# Binding an IS3 family transposase

The binder covers a largely helical surface of a Streptomyces IS3 family transposase, where leucines and valine lie among charged side chains.

Target: MSELYRLIHAEKANHPITLLCRVLHVARSSYYAWREGETARRKRQAADDALAHEITVLHIASRRTYGVPRIHAELRRLGR

Starting 84-residue minibinder: MSEELREARVRFGQFLLARRKNASPEKKLRMARRFLAAKTRFVRSGGSKEEFRRALRPLAALLDDPEEELDVLESLLARLARRQ

In silico complex, binder last:
Amino acid sequence: MSELYRLIHAEKANHPITLLCRVLHVARSSYYAWREGETARRKRQAADDALAHEITVLHIASRRTYGVPRIHAELRRLGR
Amino acid sequence: MSEELREARVRFGQFLLARRKNASPEKKLRMARRFLAAKTRFVRSGGSKEEFRRALRPLAALLDDPEEELDVLESLLARLARRQ
């Protein structure tokens, strides 16, 4: 479903959204709703990636000393 | 007219029909991909862009803005080709 909207989005620099939607018979409101949802999804993904990175760093650090107690200490330190 | 060019006209017509019938985004994209495939075969056979566009004009005459819509459609097909 979203592949058609991605195509329109990719071409927006070359043609007005109105023309792209007219040629494909897609409601402009449908395109903008899709685009807004994509922005929210990307924002959530970026936050998830940042958290996953932080957890990975803590996990690697903990393997060099002691597992769970060290991870707890690092989380407490960062949470401050 | 070459066999590739006749097929291209058929695929263009199928895309336009899908538009007129308000087909799903997935079906319209499928018709656009089949049209792109026909264009690709025509170009591989040595066909010119001008000959290709000329073959589309009889059906394109049914559009409100034939040349403008063909320009946009060609641009969309080029984008689609880069994604494949």

Every structure and effect here comes from computer prediction, not measurement. Each design edits binder residues in the working design, the best so far, and is compared with it.

## E68T and V72Q

In helix 4, Glu68 touches target Leu19 and pairs with Arg22; Val72 contacts target His15, Leu19, Leu20 and Val23. Is any binding benefit predicted?

Result: None; the pair is a large liability. No reliable pose emerges. Threonine forfeits a charge, and glutamine may crowd a greasy patch.

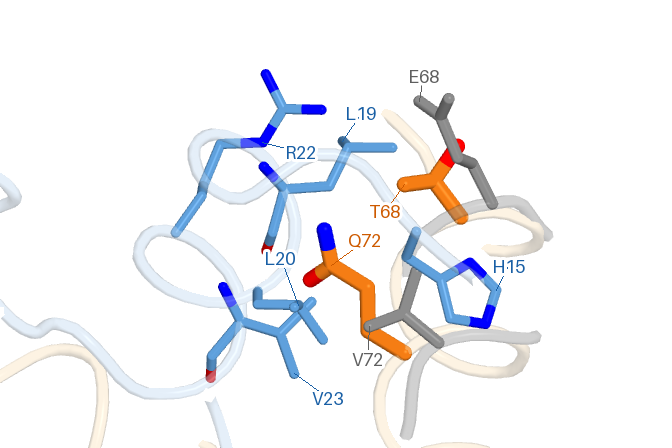
V72Q and E68T near target Leu19, Leu20 and Arg22, with old side chains gray, new ones orange and target residues blue. In every panel, a dashed line is a polar contact in that particular model; the discussion ignores those that don't recur across predictions.

## L76Y and R83Q

In helix 4, Leu76 rests against target Leu7, Glu11, Leu20 and Leu24; Arg83 sits near the target's like-charged Arg6. Does predicted affinity improve?

Result: No, it drops sharply. Docking becomes uncertain. Tyrosine may be too bulky among the leucines, outweighing any relief from repulsion.

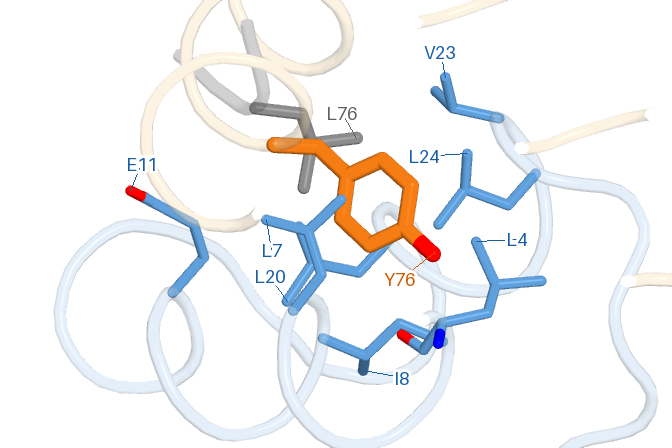
L76Y amid target Leu7, Glu11, Leu20 and Leu24.

## L29P and V72K

Leu29 in helix 2 touches target Glu3, while Val72 meets the patch around target Leu20. Is the predicted effect positive, negative or null?

Result: Negative. The binder has no clear placement. Proline could disrupt the helix, and lysine is probably too long and polar for the patch.

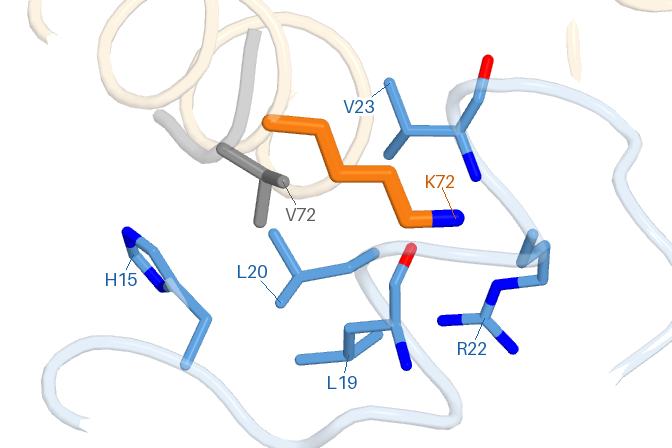
V72K near target Leu19, Leu20 and Val23.

## K28E and L29I

In helix 2, Lys28 hydrogen-bonds to the backbone of target Leu24 and His25, and Leu29 meets target Glu3. Is modelled binding strength sacrificed?

Result: Yes. The pose is doubtful. Glutamate cannot donate hydrogen bonds to backbone carbonyls, a plausible cause, though isoleucine's branching may contribute.

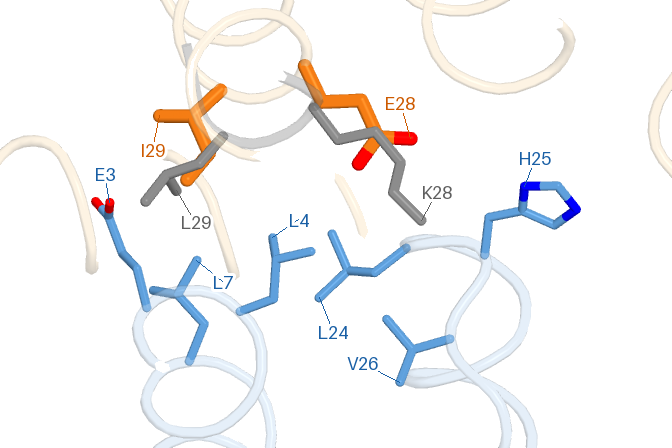
L29I and K28E near target Glu3, Leu24 and His25.

## P25W and S75H

Pro25 in helix 2 touches target Leu4; Ser75 in helix 4 hydrogen-bonds to target Glu11 and His15. Is predicted binding up, down or flat?

Result: Far down. No convincing complex forms. Both replacements are bulky, and either could obstruct close approach.

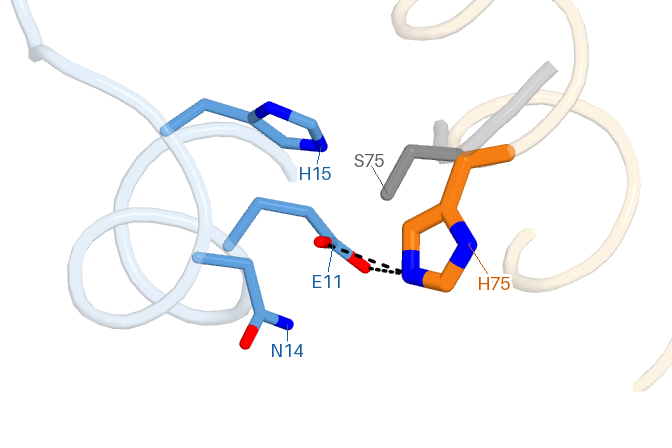
S75H beside target Glu11 and His15.

## R19K and D64E

Arg19 in helix 1 packs and hydrogen-bonds with target Val23 and His25. Asp64, in a loop, has no lasting target contact. Is a binding benefit expected?

Result: Yes, and both edits enter the working design. Lys19 keeps those contacts except the backbone bond to His25. Glu64 gains a salt bridge with target Arg22, probably through its longer reach, though neither edit is tested alone.

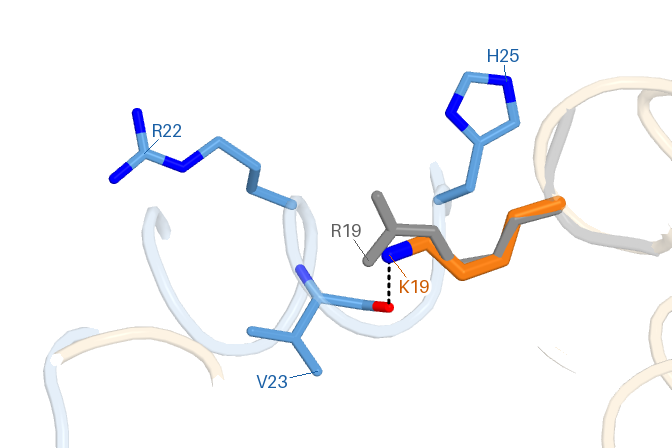
R19K beside target Val23 and His25.

## E68Q and V72I

Glu68 now touches only target Leu19, and Val72 still meets the patch around target Leu20. Does computed affinity improve?

Result: No, it drops. Both replacements keep their contacts, but binder Glu69 loses a salt bridge with target Arg22. Isoleucine's extra bulk or the missing charge may shift the helix.

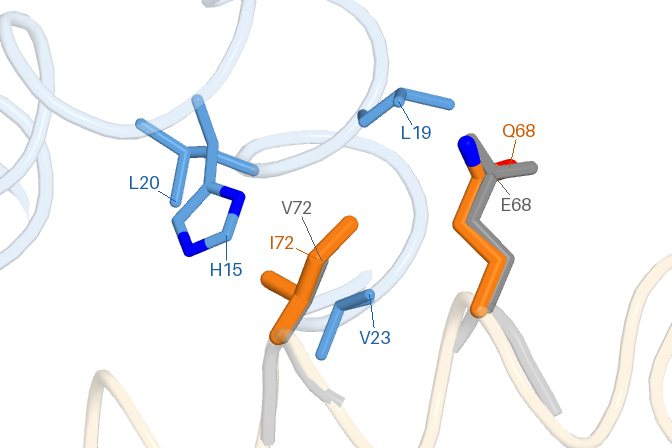
V72I and E68Q near target His15, Leu19 and Val23.

## L73I and R79M

In helix 4, Leu73 touches target Val23. Arg79 lies against target Leu7, hydrogen-bonds to Ala10's backbone and pairs with Glu11. Is the modelled effect positive, negative or null?

Result: Strongly negative. The arrangement is unresolved. Methionine can replace arginine's packing but not its polar bonds, a likely cost alongside any from isoleucine.

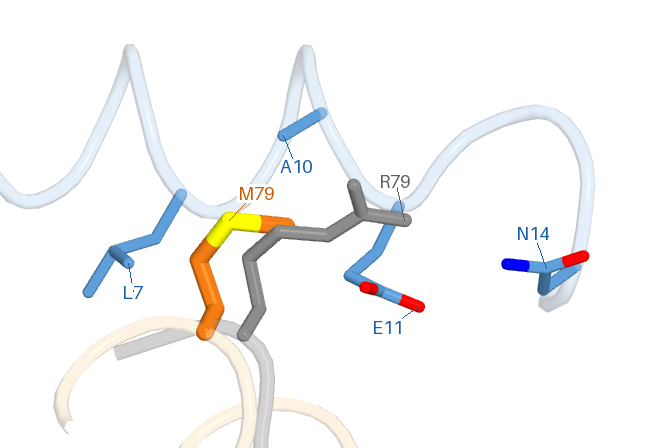
R79M near target Leu7, Ala10 and Glu11.

## E26L and R33I

In helix 2, Glu26 hydrogen-bonds to the backbone of target Met1, and Arg33 pairs with target Glu3. Is predicted binding strength sacrificed?

Result: Yes. The binder finds no dependable position, perhaps because neither hydrophobic side chain can supply those bonds.

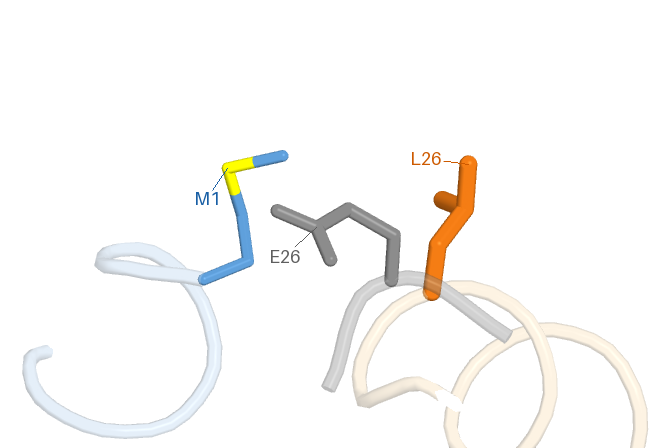
E26L beside target Met1.

## F15V and R83D

Phe15 in helix 1 touches target Leu24; Arg83 grazes target Glu3, Arg6 and Leu7. Is computed binding up, down or flat?

Result: Down. Neither replacement holds a target contact, and binder Lys19 shifts its hydrogen bond from target Val23 to Arg22. Both may be too short, and aspartate could repel Glu3.

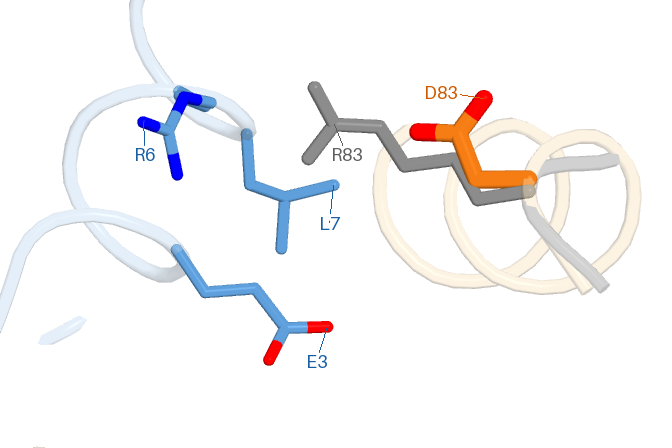
R83D near target Glu3, Arg6 and Leu7.

## S75L and R79V

Ser75 hydrogen-bonds to target His15, and Arg79 to target Ala10, besides pairing with Glu11. Is any binding benefit predicted?

Result: None; this is a major liability. The pose becomes unreliable. Neither side chain can hydrogen-bond, which probably suits this polar edge poorly.

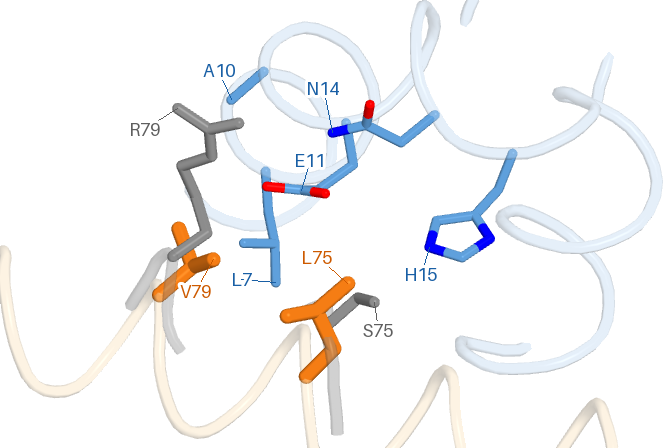
R79V and S75L near target Ala10, Glu11 and His15.

## D65N and V72I

Loop residue Asp65 forms a salt bridge with target Arg22; Val72 contacts the patch around target Leu20. Does modelled affinity improve?

Result: No, it falls steeply. No clear docking remains. The fall exceeds that of the earlier V72I design, suggesting that Asp65's charge matters.

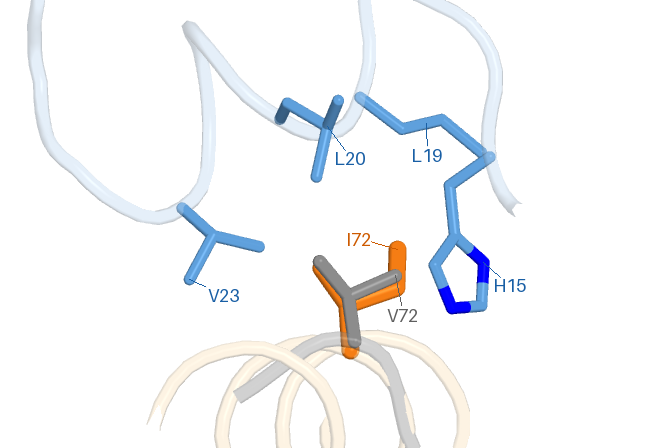
V72I near target Leu19, Leu20 and Val23.

## N22Y and D65Q

In the binder's loops, Asn22 brushes target His25 and Asp65 pairs with target Arg22. Is the expected effect positive, negative or null?

Result: Very negative. Placement is uncertain. Neutralizing position 65 again accompanies a large loss, although tyrosine's bulk could share the blame.

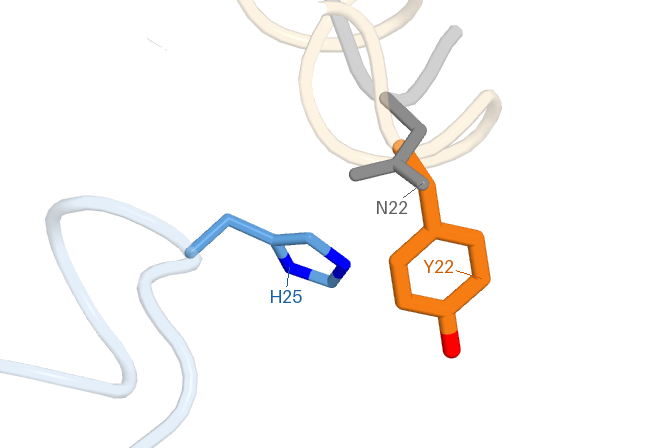
N22Y beside target His25.

## L29N and D71T

Leu29 touches target Glu3, while Asp71 in helix 4 only skims target His15. Is computed binding strength sacrificed?

Result: Yes, heavily. The complex is poorly defined. These sparse contacts explain little, though all three replacements of Leu29 accompany losses, hinting that its shape matters.

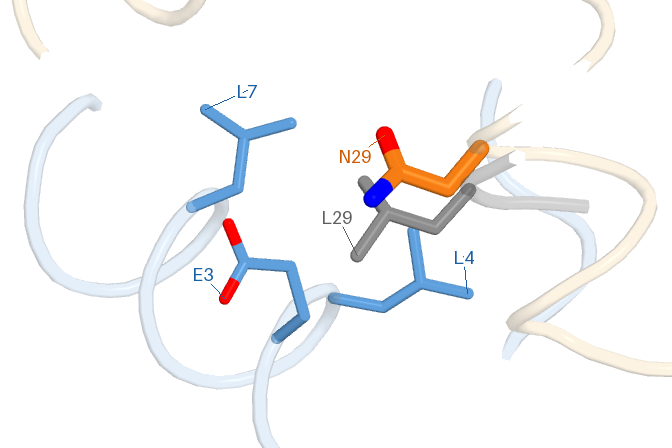
L29N near target Glu3, Leu4 and Leu7.

## P25E and A32L

In helix 2, Pro25 touches target Leu4, and Ala32 has no regular target contact. Is predicted binding up, down or flat?

Result: Up, and both edits join the working design. Glu25 keeps Leu4 and adds packing and a hydrogen bond with target Tyr5; Leu32 grazes target Leu7 and Leu24.

Elsewhere, binder Leu80 reaches target Leu7, Arg83 pairs with target Glu3, and Lys19 regains its backbone bond to target His25. The binder loses Phe15's contact, Glu26's hydrogen bond and Lys19's packing against target Val23. The gain may reflect this overall resettling.

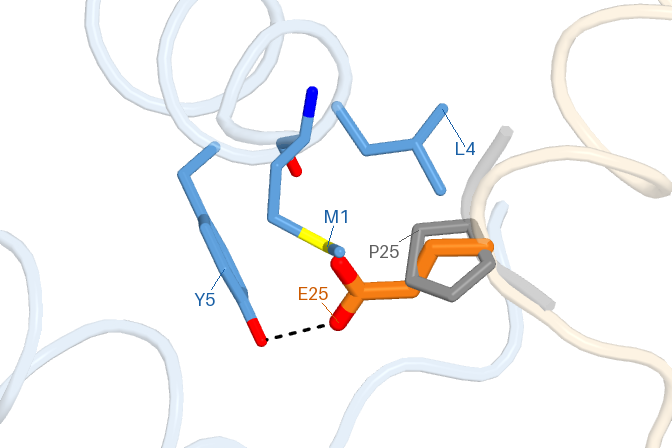
P25E near target Leu4 and Tyr5.

## L59Q and V72A

Leu59 in helix 3 makes no sustained target contact; Val72 touches target His15, Leu19, Leu20 and Val23. Is any binding benefit expected?

Result: Yes, and both edits are kept. Gln59 remains out of contact, and Ala72 retains only His15 and Leu19. However, binder Glu69 now packs against target Arg22, and Leu76 against target Val23. Alanine may let helix 4 settle closer, consistent with the losses seen with larger residues, though L59Q could contribute.

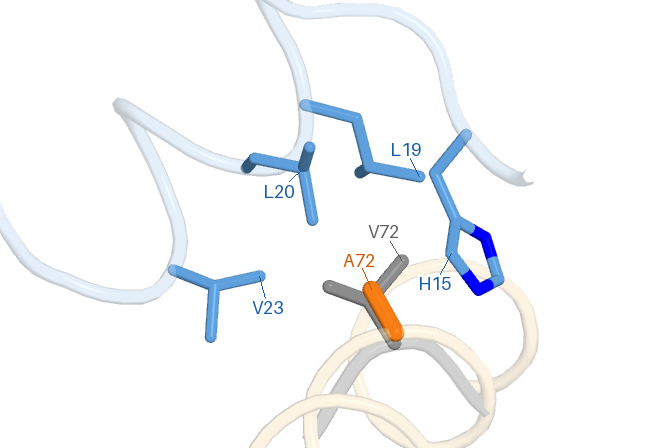
V72A near target His15, Leu19, Leu20 and Val23.

## What the target wants

The best design carries R19K, P25E, A32L, L59Q, D64E and V72A. It is predicted to bind far better than the start, with a confidently modelled interface.

Final sequence: MSEELREARVRFGQFLLAKRKNASEEKKLRMLRRFLAAKTRFVRSGGSKEEFRRALRPQAALLEDPEEELDALESLLARLARRQ

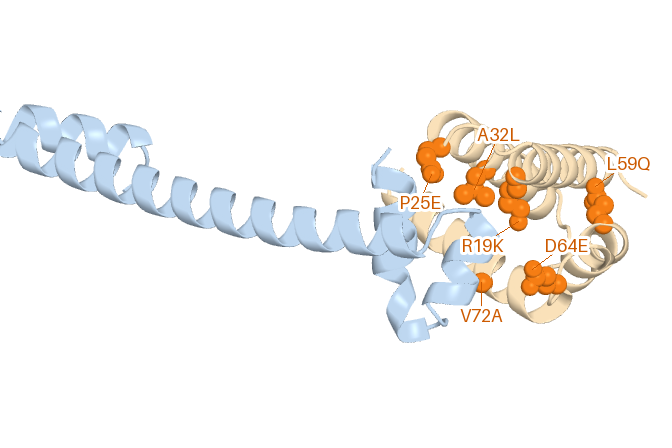
The final complex, target pale blue and binder pale orange, with changed side chains as orange spheres.

Since all edits come in pairs, preferences at single positions are inferences. Along binder helix 4, the predictions favor leucines at 73, 76 and 80 covering the target's hydrophobic patch, with a small residue at 72. At the polar edge, they favor Ser75 against target His15 and Arg79 against target Ala10 and Glu11.

They also favor acidic residues at binder positions 64, 65 and 69 around target Arg22, and hydrogen-bond donors at 19 and 28 for the target backbone from Val23 to His25. Binder Glu25 and Leu29 cover target Leu4, while Arg83 pairs with target Glu3. Glu25's bond to target Tyr5 does not persist in the final model.

The predictions discourage extra bulk at binder positions 72, 75 and 76, neutralizing Asp65, replacing Leu29, and trading polar bonds for hydrophobic side chains.